The binder covers a patch of β-strands and neighbouring loops on a bacterial Ig-like domain-containing protein from Planctomycetota. This surface mixes charged and polar side chains with exposed leucines. The binder is an antibody Fv whose residues are labelled heavy or light and numbered sequentially along each chain. All structures and binding effects here are model predictions, and experiments might show otherwise.

Target sequence: MEFPNLLDPVDDLPPATVITHVQNLGEGKVLVRGSTCDGGTVRKVLVNGQQALALTDNFAQWQVTLTGVPTGTLKLTAHAEDAAGNVEKRPHTLTVPVRR

Starting design, the initial lead: VH: DVQLQESGPSLVKPSQTLSLTCSVTGDVRSVYQLSWIRKFPGNRLEYMGYVDFDDRTYYNPSLKSRISITRDTSKNQYYLDLNSVTTEDTATYYCANELLEYWGQGTLVTVSA VL: DIVLTQSPATLSVTPGNSVSLSCRASQSIDTQLHWYQQKSHESPRLLIKFASTLESGIPSRFSGSGSGTDFTLSINSVETEDFGMYFCQQALRLPLTFGGGTKLEIK

Predicted structure:
Amino acid sequence: MEFPNLLDPVDDLPPATVITHVQNLGEGKVLVRGSTCDGGTVRKVLVNGQQALALTDNFAQWQVTLTGVPTGTLKLTAHAEDAAGNVEKRPHTLTVPVRR
Amino acid sequence: DVQLQESGPSLVKPSQTLSLTCSVTGDVRSVYQLSWIRKFPGNRLEYMGYVDFDDRTYYNPSLKSRISITRDTSKNQYYLDLNSVTTEDTATYYCANELLEYWGQGTLVTVSA
Amino acid sequence: DIVLTQSPATLSVTPGNSVSLSCRASQSIDTQLHWYQQKSHESPRLLIKFASTLESGIPSRFSGSGSGTDFTLSINSVETEDFGMYFCQQALRLPLTFGGGTKLEIK
Repeated sequence: MEFPNLLDPVDDLPPATVITHVQNLGEGKVLVRGSTCDGGTVRKVLVNGQQALALTDNFAQWQVTLTGVPTGTLKLTAHAEDAAGNVEKRPHTLTVPVRR
Repeated sequence: DVQLQESGPSLVKPSQTLSLTCSVTGDVRSVYQLSWIRKFPGNRLEYMGYVDFDDRTYYNPSLKSRISITRDTSKNQYYLDLNSVTTEDTATYYCANELLEYWGQGTLVTVSA
Repeated sequence: DIVLTQSPATLSVTPGNSVSLSCRASQSIDTQLHWYQQKSHESPRLLIKFASTLESGIPSRFSGSGSGTDFTLSINSVETEDFGMYFCQQALRLPLTFGGGTKLEIK
């Protein structure tokens, strides 16, 4: 019996991203930190459309400062894209209050 | 508005420790992470590292065995120590907030025998 | 480390004319690039965030463009207050790195 053969060996899992810290900094700024796990190379991490700074290799830890954030309720949505073009289909989402 | 100001000696001898203070006044909440940056003669800028409000640090690997960044929670002061300096550490030293949008005035430190 | 290469090293311009300053990254940084101005005896001043977003309080004659590895800072109708050093800075990953600078001087 022949060993199995894949027609197209692919990076078959998208990255998994989680928000780990949220800090209101005042003046419409919110610090967001998180982690990303991926079997392949992570190209970028986005939080509400804004790209994060990688703190460690491959975005294993990252942070971003959102600006222009109004007071009230903030919905945070974070996801990653890898070098193969895989995008998280179920981004990590949470809702936080933003006070003055 | 927030103000950052560096202070410390302007002359340090080789092999000694360079020690600087960054004092933060005004809206101190806008400085949740304090970075140190230096500018060498010839206009090359180098990011040195940071300390944040949780006392987490990052140090540039080029400096990691020589650098320490700390803070005093009661004084709104941040400290840079750079050990075992050489003439190659002669530079203007700046402190800045996380986004590098507020910078101190800078202090020139000369390392000379 | 991500290397940023700025060109030209010096740019001479008559006030009223427009200029463009180049910054090239050694690898793709998407739009994670900031621009600073530093005049003599002053600290750096943030001009442009994320390649193209003008910082509050910066005159609209400044603009930025580019993505990936090639970035441009443009100054429309240079004014005498604009002379000084200009630096690019990548914000993709630590350590943050800066370009070698472009000196803008009066012709």

## Design 1: heavy 33

Heavy Gln33, in CDR-H1, hydrogen-bonds to target Gln63. Is heavy p.Gln33Glu a neutral change for binding?

Prediction: No, it is highly detrimental. The model finds no reliable placement for the variant. Glutamate matches glutamine in shape, but its charge may sit badly among the binder's other interface acids.

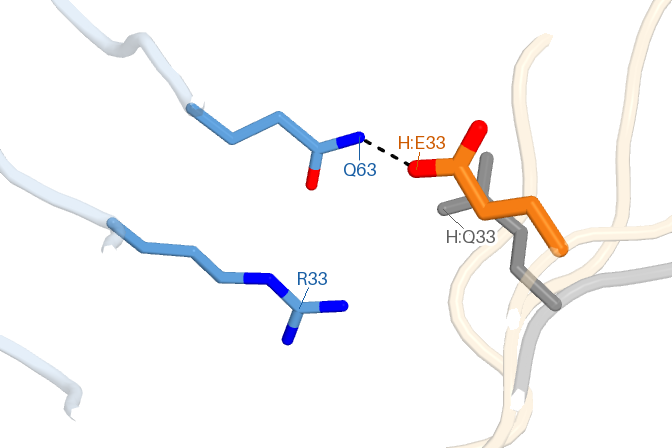
Heavy p.Gln33Glu beside target Arg33 and Gln63, with the old side chain gray, the new one orange and target residues blue. Here and below, any dashes link polar atoms that lie close in one sampled model; the discussion ignores those that don't recur across predictions.

## Design 2: heavy 30 and 53

Heavy Ser30 (CDR-H1) grazes target Glu27, and heavy Phe53 (CDR-H2) rests against target Gln23. Do heavy p.Ser30Leu and p.Phe53Trp together strengthen binding?

Prediction: Yes, binding strengthens, and this becomes the current lead. The leucine lies against target Glu27, while the tryptophan only brushes Gln23. Heavy Tyr32 gains a hydrogen bond to target His21 and contact with Gln23. The larger side chains may fill the interface better, though neither earns individual credit.

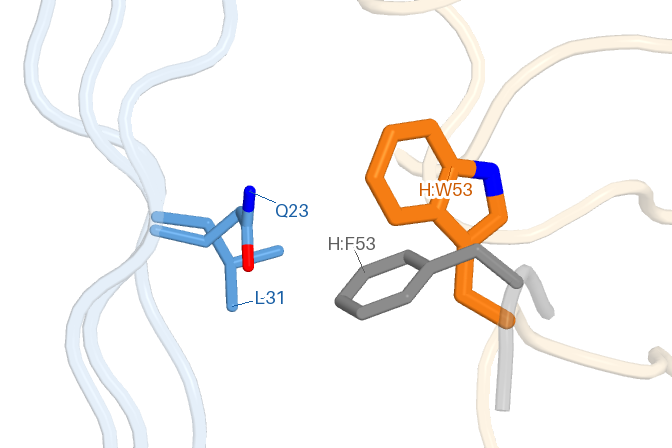
Heavy p.Phe53Trp with target Gln23 and Leu31.

## Design 3: heavy 99 and light 93

Heavy Leu99 (CDR-H3) sits against target Thr65, and light Arg93 (CDR-L3) against target Ala54. Is the variant with heavy p.Leu99Ser and light p.Arg93Leu an improvement over the current lead?

Prediction: No, it is a large step backward, with no dependable bound structure. Serine plausibly leaves a gap where leucine covers the strand, but either mutation could be responsible.

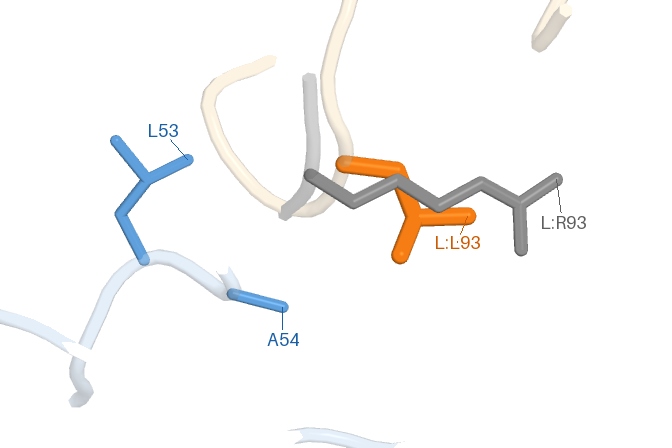
Light p.Arg93Leu overlaid on the lead's pose, with target Leu53 and Ala54.

## Design 4: heavy 102

Heavy Tyr102, in CDR-H3, hydrogen-bonds to target Lys29. Is heavy p.Tyr102Phe likely to make the binder stickier?

Prediction: No, likely less sticky. Phenylalanine keeps the ring but scarcely reaches the lysine. The missing hydroxyl probably matters on this charged edge of the site.

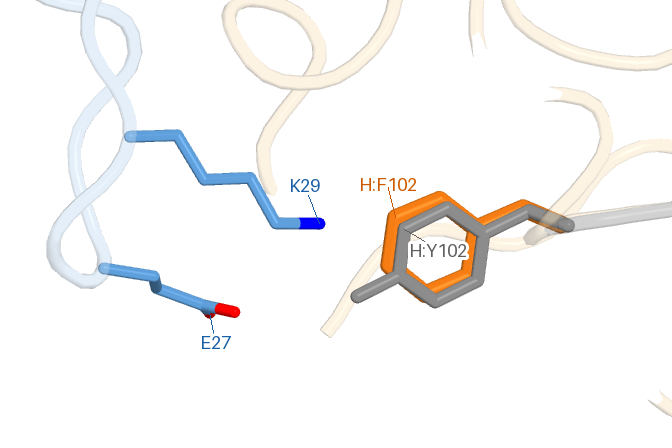
Heavy p.Tyr102Phe with target Glu27 and Lys29.

## Design 5: light 32

Light Gln32, in CDR-L1, lies against target Gln51 and hydrogen-bonds to the backbone of target Ala52. Does the light p.Gln32Met variant bind more tightly than the current lead?

Prediction: Yes, more tightly, and it takes over as lead. Methionine keeps the Gln51 contact without the backbone bond. Heavy Tyr102 gains a hydrogen bond to target Glu27, while light Asp30 loses its salt bridge to target Lys44. These contacts do not readily explain the gain, though a nonpolar chain may be cheaper to bury than an amide.

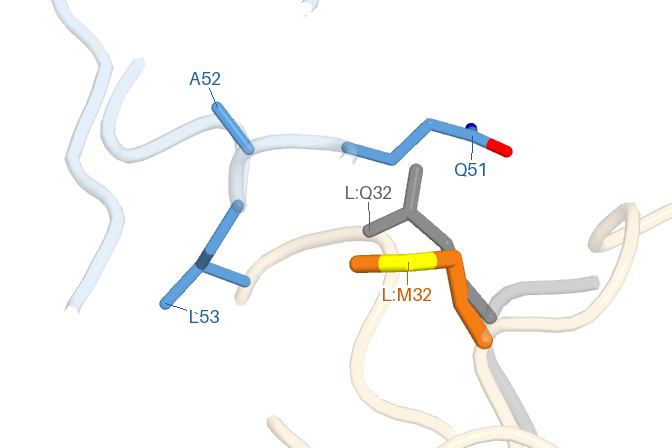
Light p.Gln32Met with target Gln51, Ala52 and Leu53.

## Design 6: light 49 and 93

Light Lys49, in the framework, skims target Thr67, and light Arg93 now only skims target Leu53 and Ala54. Is combining light p.Lys49Met and p.Arg93Gln neutral for binding?

Prediction: Yes, about neutral, so the lead stays. The methionine makes no lasting contact, and the glutamine touches the same residues just as faintly. Neither positive charge seems essential.

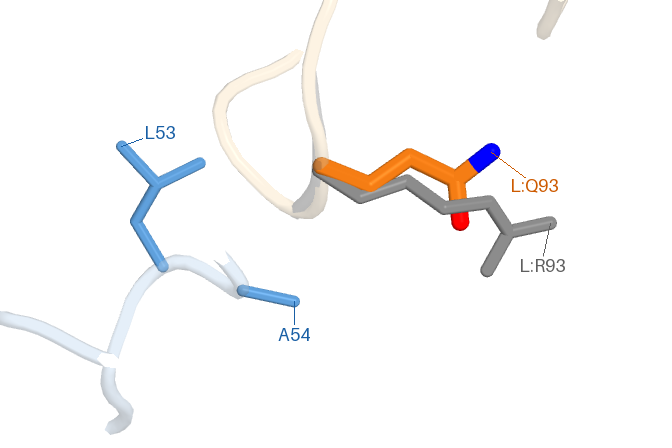
Light p.Arg93Gln with target Leu53 and Ala54.

## Design 7: heavy 50 and light 96

Heavy Tyr50 (CDR-H2) brushes target Arg33 and Leu55, and light Leu96 (CDR-L3) brushes target Leu53. Do heavy p.Tyr50Lys and light p.Leu96Pro strengthen binding?

Prediction: No, binding gets much weaker. The lysine only grazes target Leu55, the proline has no stable contact, and heavy Leu99 shifts from target Thr65 to Leu53. A positive charge near target Arg33 may be unwelcome, or proline may distort its loop.

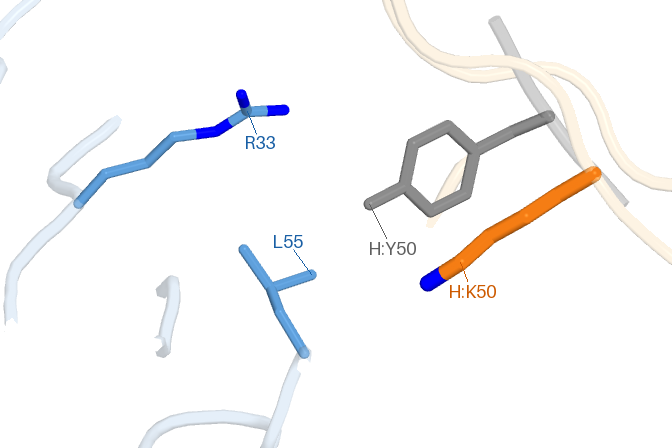
Heavy p.Tyr50Lys with target Arg33 and Leu55.

## Design 8: heavy 30 and 56

Heavy Leu30 rests on target Glu27, and heavy Arg56 (CDR-H2) sits near the like charge of target Arg33. Does the variant with heavy p.Leu30Ile and p.Arg56Gln improve on the current lead?

Prediction: Yes, it is an improvement and becomes the lead. The isoleucine settles against target Leu25 and Lys29, while the glutamine stays clear of the target. New hydrogen bonds join heavy Tyr32, Gln33 and Trp53 to target Gln23, Arg33 and His21, respectively. Both a snugger fit and reduced repulsion could contribute.

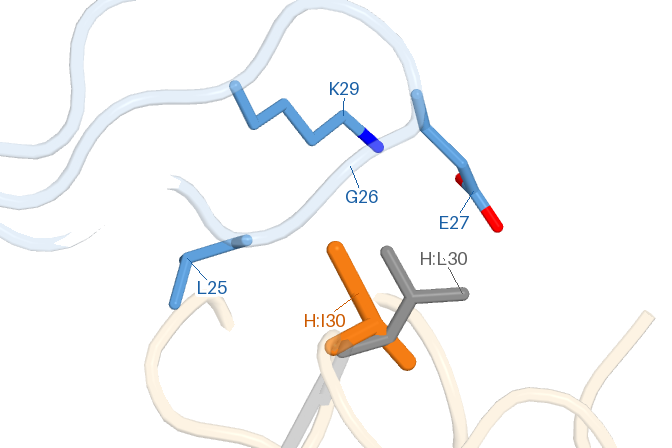
Heavy p.Leu30Ile with target Leu25, Gly26, Glu27 and Lys29.

## Design 9: heavy 33

Heavy Gln33 now hydrogen-bonds to both target Arg33 and Gln63. Is heavy p.Gln33Glu likely to make this lead stickier?

Prediction: No, likely far less sticky, with no trustworthy placement. A salt bridge to the arginine looks possible, but heavy Glu98 also contacts target Gln63, so the two acids may repel each other.

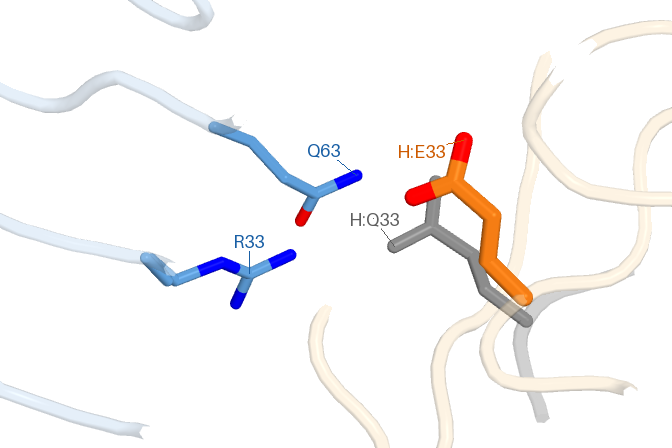
Heavy p.Gln33Glu overlaid on the lead's pose, with target Arg33 and Gln63.

## Design 10: heavy 30

Heavy Ile30 nestles against target Leu25 and Lys29. Does the heavy p.Ile30Leu variant bind more tightly than the current lead?

Prediction: No, less tightly. Leucine returns to target Glu27, and the hydrogen bonds gained in design 8 disappear. This reversal isolates position 30 and suggests that isoleucine's branching, closer to the backbone, seats the loop better.

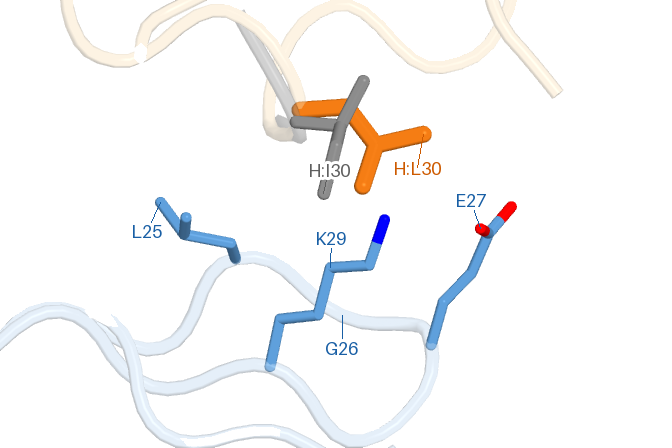
Heavy p.Ile30Leu with target Leu25, Gly26, Glu27 and Lys29.

## Design 11: heavy 30 and 33

Heavy Ile30 contacts target Leu25 and Lys29, while heavy Gln33 bonds to target Arg33 and Gln63. Is pairing heavy p.Ile30Leu with p.Gln33Glu a neutral change?

Prediction: No, it is strongly detrimental, and no convincing complex emerges. Each mutation is unfavorable alone, and leucine apparently does nothing to relieve the added charge.

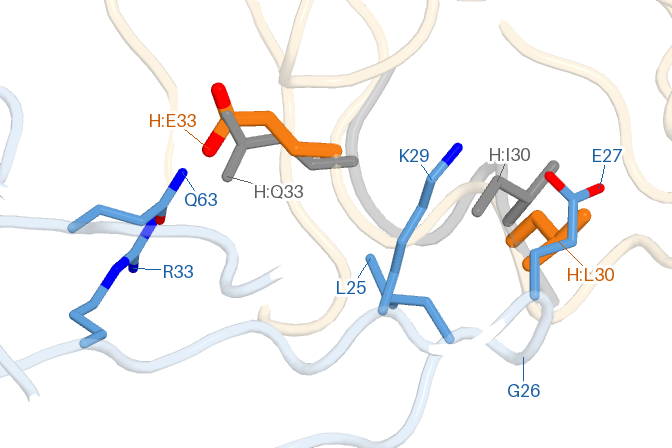
Heavy p.Ile30Leu and p.Gln33Glu overlaid on the lead's pose, with target Leu25, Gly26, Glu27, Lys29, Arg33 and Gln63.

## Design 12: light 49

Light Lys49 makes only glancing contact with target Thr67. Does light p.Lys49Tyr strengthen binding?

Prediction: No, binding stays about the same, and the lead is kept. Tyrosine both leans on the threonine and hydrogen-bonds to it. Such peripheral contacts may do little more than replace those with water.

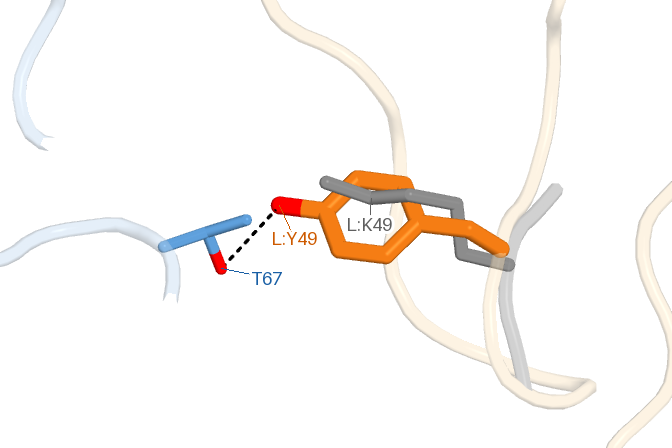
Light p.Lys49Tyr with target Thr67.

## Design 13: heavy 98

Heavy Glu98, in CDR-H3, lies against target Leu31 and hydrogen-bonds to target Gln63 and Thr65. Is the heavy p.Glu98Arg variant an improvement over the current lead?

Prediction: No, it is a major step backward, and the model cannot place it reliably. Arginine is probably too long for this space, and it brings positive charge to a face already bearing target Lys29 and Arg33.

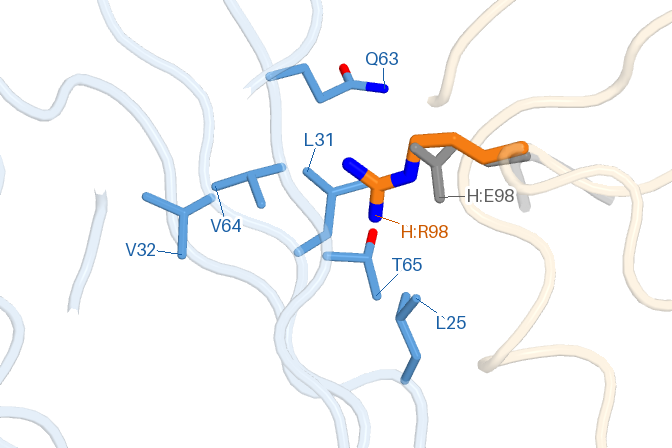
Heavy p.Glu98Arg overlaid on the lead's pose, with target Leu25, Leu31, Val32, Gln63, Val64 and Thr65.

## Design 14: heavy 33 and 98

Heavy Gln33 and Glu98 both bond to target Gln63, with the former also reaching target Arg33 and the latter Leu31 and Thr65. Are heavy p.Gln33Glu and p.Glu98Leu together likely to make the binder stickier?

Prediction: No, stickiness is likely about unchanged, and the lead stands. The new glutamate forms a salt bridge with target Arg33 and a hydrogen bond with Gln63, while the leucine brushes target Leu55 and Gln63. Compared with design 9, replacing heavy Glu98 makes heavy Glu33 tolerable, suggesting that this region accepts one acid but not both.

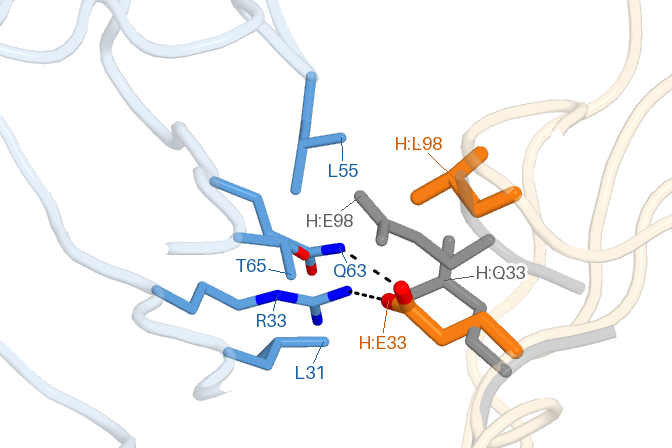
Heavy p.Gln33Glu and p.Glu98Leu with target Leu31, Arg33, Leu55, Gln63 and Thr65.

## Design 15: heavy 29 and 53

Heavy Arg29 (CDR-H1) rests on target Leu25. Heavy Trp53 hydrogen-bonds to target His21 and lies against His21, Leu31 and Arg33. Does the variant with heavy p.Arg29Lys and p.Trp53Phe bind more tightly than the current lead?

Prediction: No, far less tightly. The lysine merely grazes target Leu25 and Gly26, the phenylalanine touches only His21, and heavy Ile30 loses its packing. Phenylalanine lacks tryptophan's breadth and hydrogen-bond donor, a plausible cause, though the lysine may share responsibility.

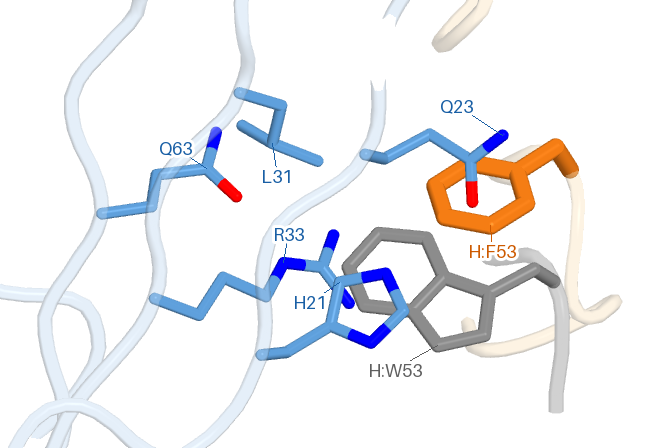
Heavy p.Trp53Phe with target His21, Gln23, Leu31, Arg33 and Gln63.

## What the target wants

Design 8 is the best overall, predicted to bind far better than the start. Its net mutations are heavy p.Ser30Ile, p.Phe53Trp and p.Arg56Gln, plus light p.Gln32Met.

Final sequence: VH: DVQLQESGPSLVKPSQTLSLTCSVTGDVRIVYQLSWIRKFPGNRLEYMGYVDWDDQTYYNPSLKSRISITRDTSKNQYYLDLNSVTTEDTATYYCANELLEYWGQGTLVTVSA VL: DIVLTQSPATLSVTPGNSVSLSCRASQSIDTMLHWYQQKSHESPRLLIKFASTLESGIPSRFSGSGSGTDFTLSINSVETEDFGMYFCQQALRLPLTFGGGTKLEIK

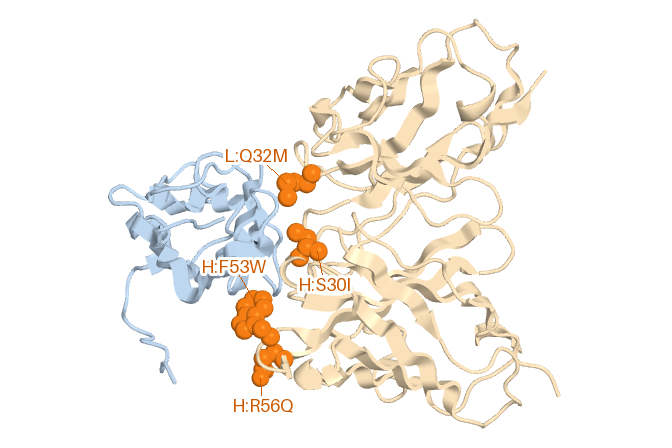
The final complex, with the target pale blue, the binder pale orange and side chains that differ from the start as orange spheres.

On the strands, the predictions favor isoleucine at heavy 30 against target Leu25, and aromatics that can hydrogen-bond: heavy Tyr32 and Trp53 at target His21, and heavy Tyr102 near target Glu27. Heavy Gln33 and Glu98 share target Gln63, and heavy Leu99 covers target Thr65. Heavy Asp52 and Glu101, never varied, pair with target Arg33 and Lys29.

On the loops, the predictions favor methionine at light 32 against target Gln51. Light Leu92 and Leu94 hold target Ala54 through backbone hydrogen bonds, while light 49 and 93 appear more tolerant.

The predictions argue against acids at both heavy 33 and 98, arginine at heavy 98, and losing the hydroxyl at heavy 102. With less certainty, since these were changed in pairs, they discourage replacing heavy Arg29, Tyr50, Trp53 or Leu99, or putting proline at light 96.